User: The target is a YHS domain-containing protein from Alphaproteobacteria.

Target sequence: MKRFAFAALAAISFGLPAFAGPQFVDQTGYAVSGYDVVAYRSLDQVAVGQPQAAAVPGRTDITAEYNGAKFAFFSEENRAKFLENPAYFVPQYDGHCAYGVSKGGKVPGNPNLWRIVDDRLYLNITKNVVSFWEEDIPGNINLAEGNWPGIEPKDASGNPIPNFTSSAPNN

Starting nanobody: QVQLVESGGGLVQAGGSLRLSCAASGSIIRYLAVGWYRQAPGKQRELVAAIFDEVLIGYADSVKGRFTLSRDNAKNTVYLQMNSLKPEDTAVYYCNVENDGDYWGQGTQVTVSS

Modelled complex:
Amino acid sequence: MKRFAFAALAAISFGLPAFAGPQFVDQTGYAVSGYDVVAYRSLDQVAVGQPQAAAVPGRTDITAEYNGAKFAFFSEENRAKFLENPAYFVPQYDGHCAYGVSKGGKVPGNPNLWRIVDDRLYLNITKNVVSFWEEDIPGNINLAEGNWPGIEPKDASGNPIPNFTSSAPNN
Amino acid sequence: QVQLVESGGGLVQAGGSLRLSCAASGSIIRYLAVGWYRQAPGKQRELVAAIFDEVLIGYADSVKGRFTLSRDNAKNTVYLQMNSLKPEDTAVYYCNVENDGDYWGQGTQVTVSS
């Protein structure tokens, strides 16, 4: 059940500008829902078809800005690594669903539905989408790469991540 | 609590068509990630198609080009249009909200005769 406060976040009454920058940011106010993008590289990656380890929450007091968005980190060490090479750690497609881009659209990426392929971090939006994406990862990445130049200039998705409640950042 | 009710199954000749419906109550289907699954006797349940929104619809390779998933928000219903049916499509078909636990209703039987 979604909390009452989430409905208030969707209020359009202020006439605010379009979504901040190209990076997907959800109701947490953080890129990747406040999960530490560096920490993925410390998680063991399991075989395709098996569930990955959960993403590592960042801390509210350990952050950096990149690509017009705020990122949170589990440790100062991870923040320092990020600052040395942010582009290396951020998920592809500005944190949007990789399968969605292969279909020509921007929908949210779920921080827990991740995979590193050829040293690049990808997110997908739901477990079913992960299943479809994993049927042909190289083909889906190829399609997404072809679509991305035309999609990249569009506003980041304003949709919530379905069936997901962030436990990040902490504090 | 979301409730989903499947309907539209039946007996059809190979090459024929059926349209399955998955009607939602207790929530608005537009905000749900809905999947269609099928289970043939003696086989594991398999994902057939899933929809999050109108641009993000996925299909298993075995049904691509033959099955079409759509959503009618006014009727709070998701449809699975099944064309060019084959005997191997014979199964009980279920819809489910993704990540809504392990409860599966009785589903709707689809039987494709040769």

Expert: All structures and binding changes here come from computational prediction, not from measurement.

User: Numbering each chain sequentially, what does the nanobody mutation Glu98Asn do in the first trial?

Expert: Predicted affinity falls. In CDR3, Glu98 hydrogen-bonds to the target's Thr126 and Asn128 and to the backbone of Lys127 and Asn128. Asparagine only rests against target Asn163, probably because it is too short and lacks the charge that suits Lys127. The starting design remains the current lead.

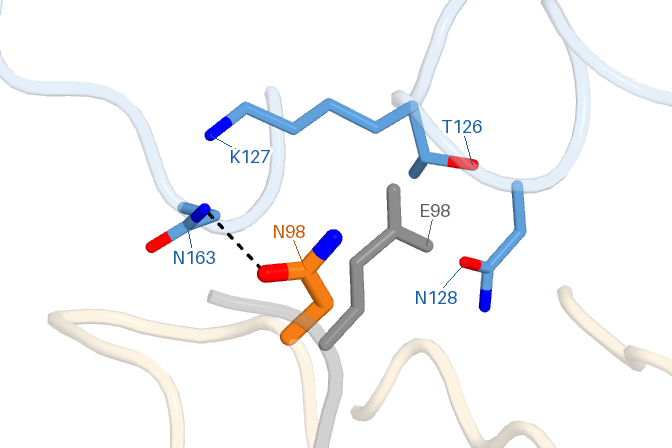
Glu98Asn beside target Thr126, Lys127, Asn128 and Asn163, with the old side chain gray, the new one orange and target residues blue. Each close-up shows one of several predicted models, with close polar atoms joined by dashes; the discussion ignores those that don't recur across predictions.

User: What about Tyr59Gly in CDR2?

Expert: It comes out behind in the prediction and is dropped. Tyr59 only grazes the target's Phe132 and Glu135, but with glycine there, nearby Leu56 loses target Tyr99 and Val107, which Ile57 and Val55 pick up. The tyrosine may help position CDR2.

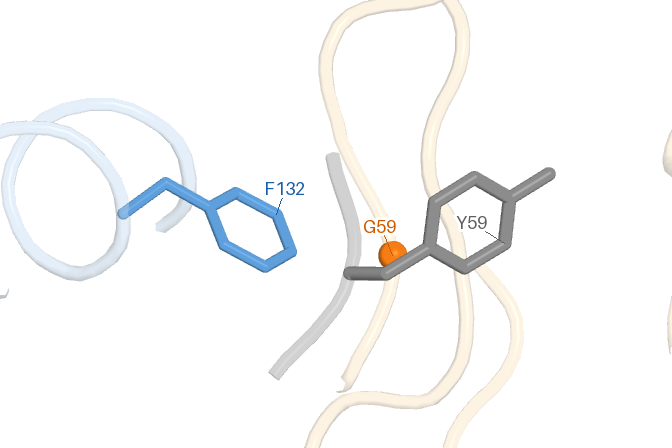
Tyr59Gly with target Phe132.

User: And Leu56Lys + Gly58Ala + Glu98Gly?

Expert: This is expected to be a much weaker binder, with no reliable binding arrangement. In the current lead, Leu56 lies against the target's Tyr99, Val107 and Val129, and Gly58 skims Tyr99 and Phe132. Putting a charge on that hydrophobic patch and deleting Glu98's side chain could both hurt, but the trial cannot separate the mutations.

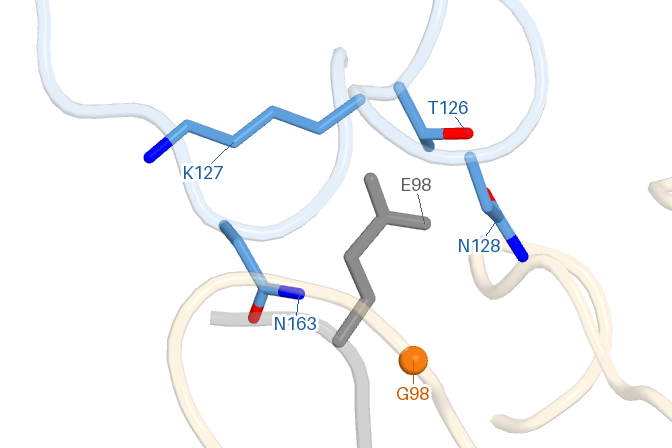
Glu98Gly with target Thr126, Lys127, Asn128 and Asn163.

User: How does Asn99Ser in CDR3 fare?

Expert: Predicted affinity rises, making this the current lead. Asn99 only brushes the target's Lys127 and Asn163, whereas Ser99 forms a backbone-to-backbone hydrogen bond with Asn163. Glu98 also engages Asn163, giving up hydrogen bonds to Thr126 and Asn128. The smaller side chain may let the loop settle closer to Asn163.

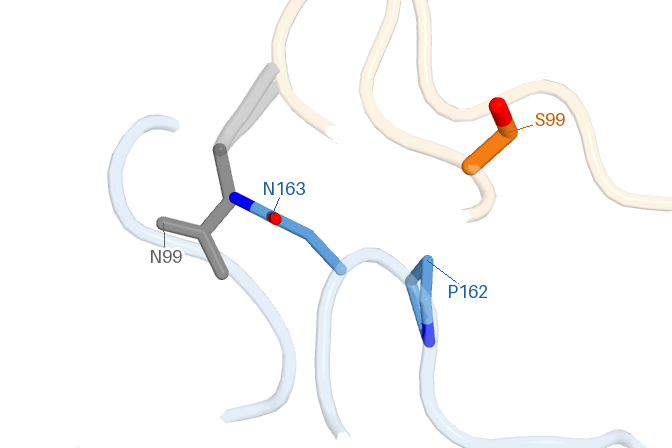
Asn99Ser near target Pro162 and Asn163, with the old binder superimposed on the new pose.

User: What happens with Phe52Ile + Leu56Ile, both in CDR2?

Expert: The pair is predicted to be advantageous and is carried forward. Phe52 touches the target's Val107, Ile125, Asn159 and Pro162, while Ile52 touches Ile125 and Val129. Ile56 keeps target Tyr99 and Gly100 and trades Val129 for Lys103, Gly105 and Val107. Both positions stay hydrophobic, which suits this surface, though neither mutation can be credited alone.

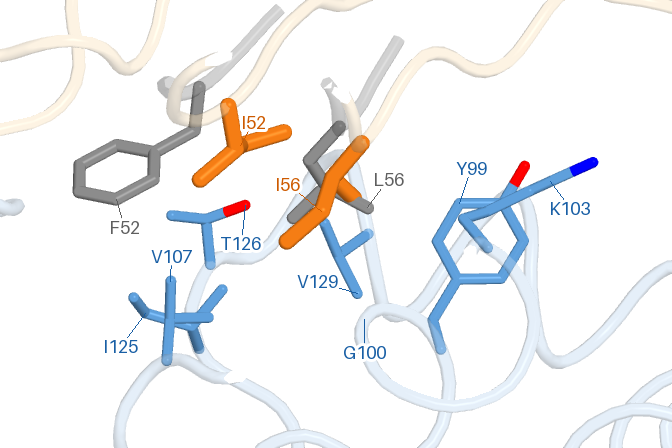
Leu56Ile and Phe52Ile among target Tyr99, Gly100, Lys103, Val107, Ile125, Thr126 and Val129.

User: What does Ala50Pro + Glu98Lys do?

Expert: Predicted affinity falls sharply, and no dependable complex emerges. In the current lead, Ala50 of CDR2 sits against the target's Asn128 and Phe132, and Glu98 hydrogen-bonds to Asn128 and the Lys127 backbone. Proline could distort the strand, and lysine could repel Lys127; either might be responsible.

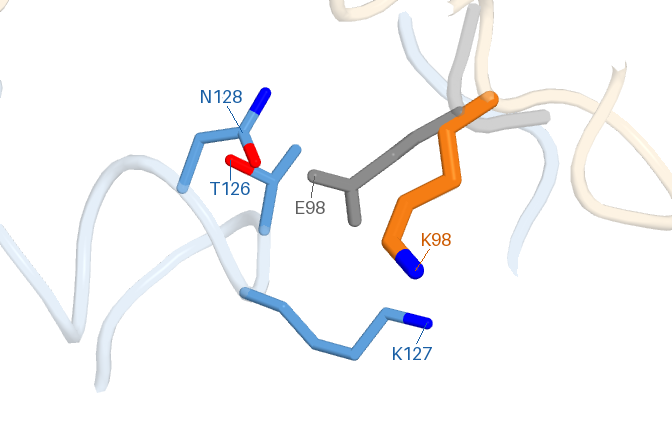
Glu98Lys near target Thr126, Lys127 and Asn128, with the variant overlaid on the earlier design's pose.

User: And Asp102Arg in CDR3?

Expert: It is predicted to be damaging and is not kept. Asp102 forms a salt bridge with the target's Lys127, while arginine hydrogen-bonds to Asn128 instead. That bond apparently does not make up for losing a negative charge beside the lysine.

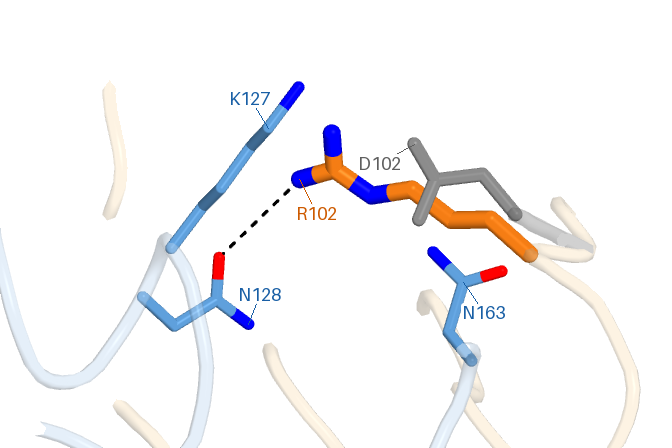
Asp102Arg with target Lys127, Asn128 and Asn163.

User: What comes of Gly58Ser in CDR2?

Expert: It comes out ahead in the prediction and becomes the current lead. Glycine hardly reaches the target's Tyr99 and Phe132, but serine nestles against both and hydrogen-bonds to Tyr99, plausibly filling a small gap. The binder's Val55 also gains target Gly100, Gly105 and Val107, the latter two from Ile56.

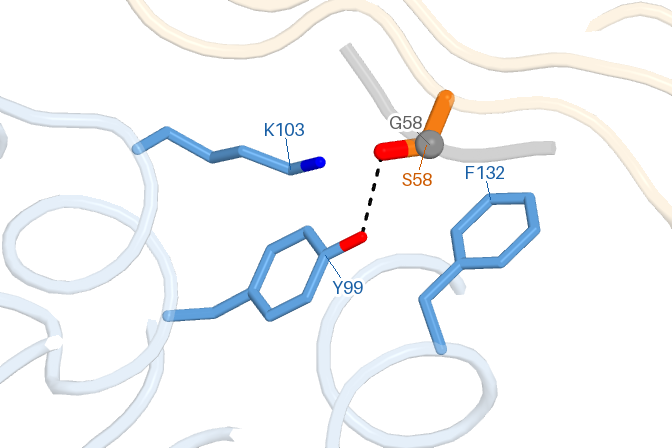
Gly58Ser with target Tyr99, Lys103 and Phe132.

User: How about Gly35Phe + Ile52Val + Tyr59Lys?

Expert: Predicted affinity decreases steeply, so all three are discarded. Gly35 in CDR1 just skims the target's Asn128, while phenylalanine presses against Asn128, Val129 and Phe132. Val52 keeps target Ile125 but swaps Val129 for Val107, and Lys59 has no lasting contact. The nanobody shifts position, and its Ala33 leaves target Pro162. The new ring may wedge it aside, although no mutation is isolated here.

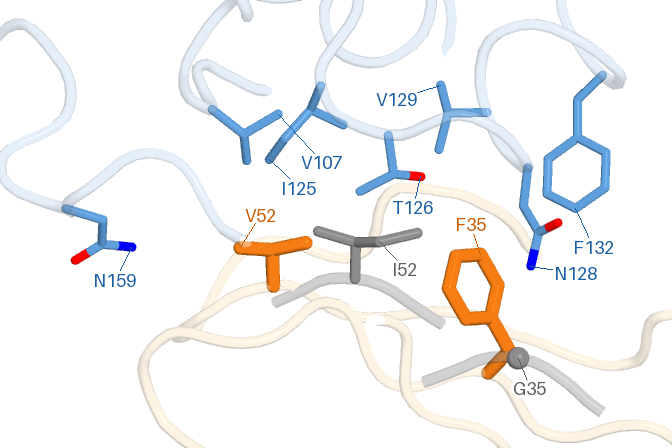
Ile52Val and Gly35Phe with target Val107, Ile125, Thr126, Asn128, Val129, Phe132 and Asn159.

User: What about Asp53Ser + Ser99Leu + Asp102Gly?

Expert: This variant falls far behind the current lead in the prediction. Asp53 in CDR2 contacts the target's Val107 and hydrogen-bonds to Asn159, whereas serine only grazes Val107. Leu99 loses the backbone bond to target Asn163. Position 102 merely brushes Asn163 before and after, though its charge is gone. The lost hydrogen bonds are plausible causes, with their shares unknown.

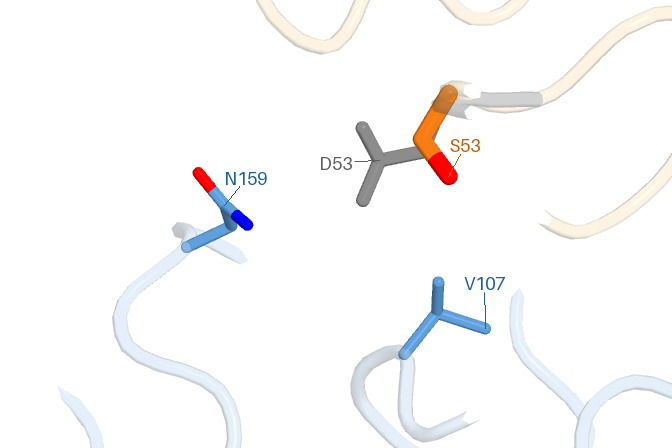
Asp53Ser with target Val107 and Asn159.

User: And Asp100Glu in CDR3?

Expert: It is predicted to be tolerated, with essentially no change, so the current lead stays. Aspartate has no persistent target contact, and glutamate keeps the charge while scarcely reaching target Asn163.

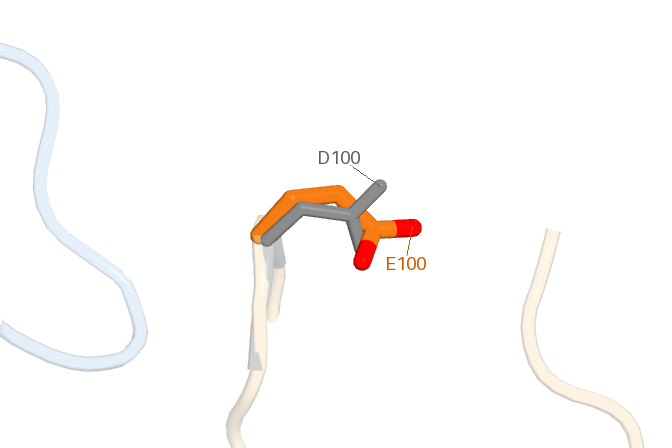
Asp100Glu, with no target residue close enough to be drawn.

User: What does Ile29Val + Ile52Phe + Ser58Ala give?

Expert: It is expected to be a stronger binder and takes over as the current lead. Position 29 in CDR1 stays clear of the target. The restored Phe52 gives up target Val129 but spans Val107, Ile125, Thr126, Asn159 and Pro162. Ala58 loses the hydrogen bond yet still fits against target Tyr99 and Phe132. Elsewhere, the binder's Leu32 gains Pro160, and its framework Tyr37 hydrogen-bonds to Asn128. The ring's broad coverage may help, but the gain belongs to the combination.

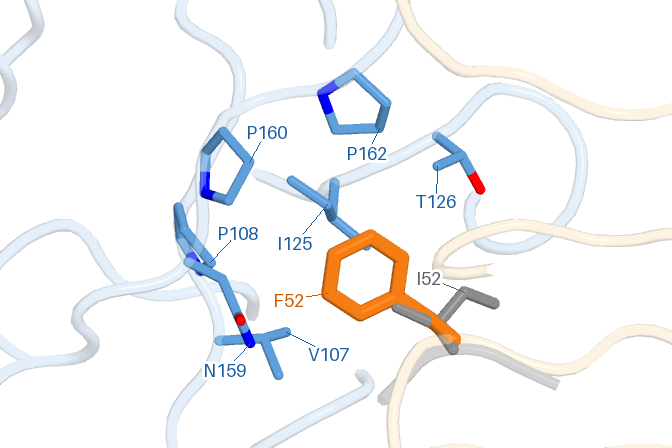
Ile52Phe with target Val107, Pro108, Ile125, Thr126, Asn159, Pro160 and Pro162.

User: How does Ile56Trp fare?

Expert: It is predicted to be severely damaging and is set aside. Tryptophan keeps the target's Tyr99 and Gly100 and exchanges Val129 for Lys103 and Val107. Farther off, the binder's Ala33 loses Pro162, and Tyr37 loses its bond to Asn128. A site that accepts leucine and isoleucine seems unable to take this bulk without disturbing the wider fit.

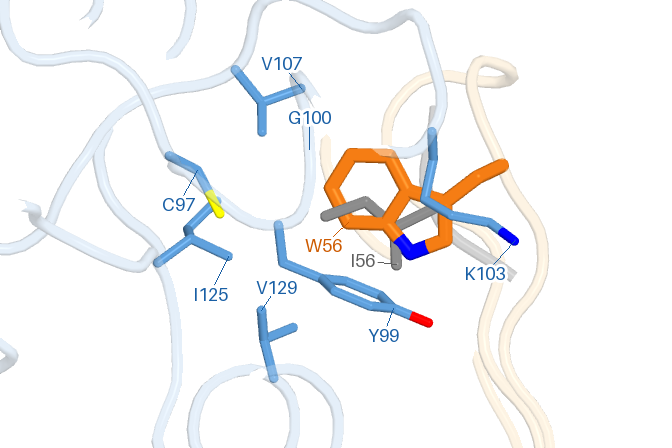
Ile56Trp with target Cys97, Tyr99, Gly100, Lys103, Val107, Ile125 and Val129.

User: What about Leu32Phe in CDR1?

Expert: Predicted affinity holds about level, and the current lead is unchanged. Phenylalanine loses leucine's contact with the target's Pro160, but the binder's Tyr31 takes it over, which may compensate.

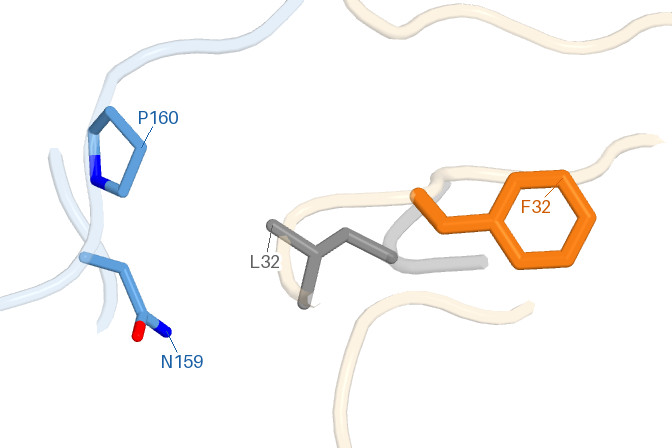
Leu32Phe with target Asn159 and Pro160.

User: And Phe52Tyr + Ala58Ser + Asp102Tyr?

Expert: Predicted affinity decreases, so the set is not adopted. Tyr52 loses target Thr126 and hydrogen-bonds to Asn159, while Asp53 loses its own bond there. Ser58 regains the bond to target Tyr99. Tyr102 leans on target Asn163 in place of the salt bridge to Lys127, which the binder's Asn96 also releases. Losing that charge pair echoes Asp102Arg, but it is only one possible cause.

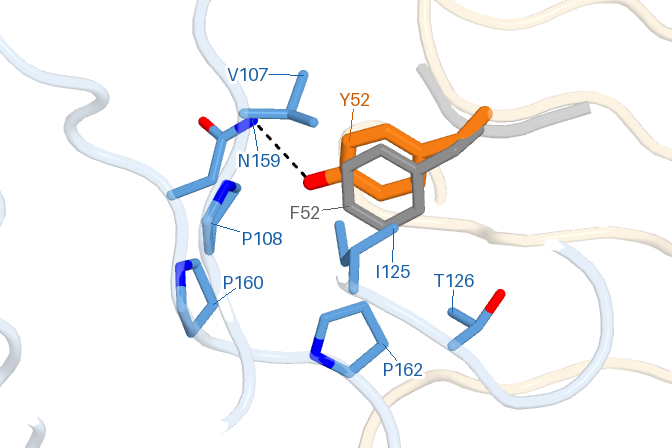
Phe52Tyr with target Val107, Pro108, Ile125, Thr126, Asn159, Pro160 and Pro162.

User: What does Tyr59Ile do?

Expert: It comes out far behind in the prediction. Like tyrosine, isoleucine hardly touches the target, so direct contacts don't explain the loss. CDR2 rearranges, however: Ala50 loses target Phe132, Val55 loses Gly100, and Ile56 loses Tyr99. As with glycine, this suggests that Tyr59 supports the loop.

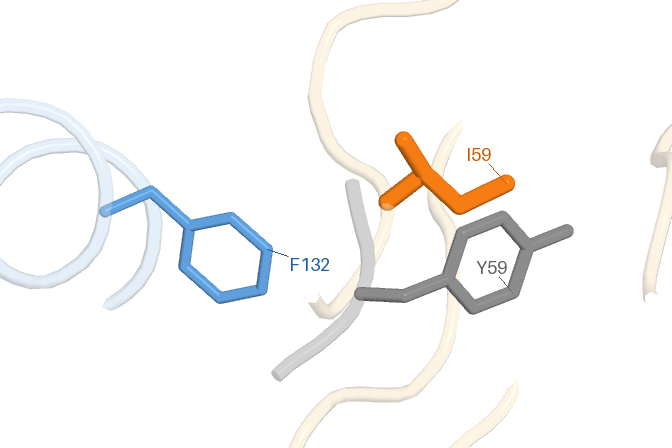
Tyr59Ile with target Phe132.

User: Which design is best overall?

Expert: The current lead, carrying Ile29Val + Leu56Ile + Gly58Ala + Asn99Ser, with Phe52 as it began. It is expected to be a much stronger binder than the start, and its interface is predicted with confidence.

Final sequence: QVQLVESGGGLVQAGGSLRLSCAASGSIVRYLAVGWYRQAPGKQRELVAAIFDEVIIAYADSVKGRFTLSRDNAKNTVYLQMNSLKPEDTAVYYCNVESDGDYWGQGTQVTVSS

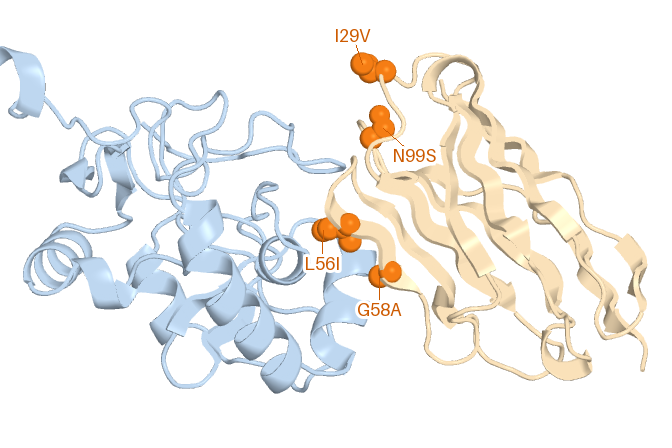
The final complex, with the target pale blue, the binder pale orange and side chains that differ from the start as orange spheres.

User: What does this target want from a binder?

Expert: The predictions favor a largely hydrophobic CDR2 paired with an acidic CDR3. Phe52 covers the target's Val107, Ile125 and Pro162, though isoleucine also appears in an improved design. Position 56 suits a medium aliphatic side chain against target Tyr99, Gly100 and Val129, and position 58 a small serine or alanine against Tyr99 and Phe132. Tyr59 is best retained despite its faint contact.

In CDR3, the predictions favor Glu98 and Asp102 for salt bridges with the target's Lys127, and Ser99 for a backbone bond with Asn163. The binder's Tyr37 and Asn96 add hydrogen bonds to Asn128, and Asp53 to Asn159. Positions 32 and 100 tolerate the substitutions tried.

The predictions argue against tryptophan at 56, replacing Tyr59, and removing or reversing the charge at 98 or 102. Phenylalanine at 35, proline at 50, lysine at 56 and leucine at 99 are also suspect, though each appears only alongside other mutations.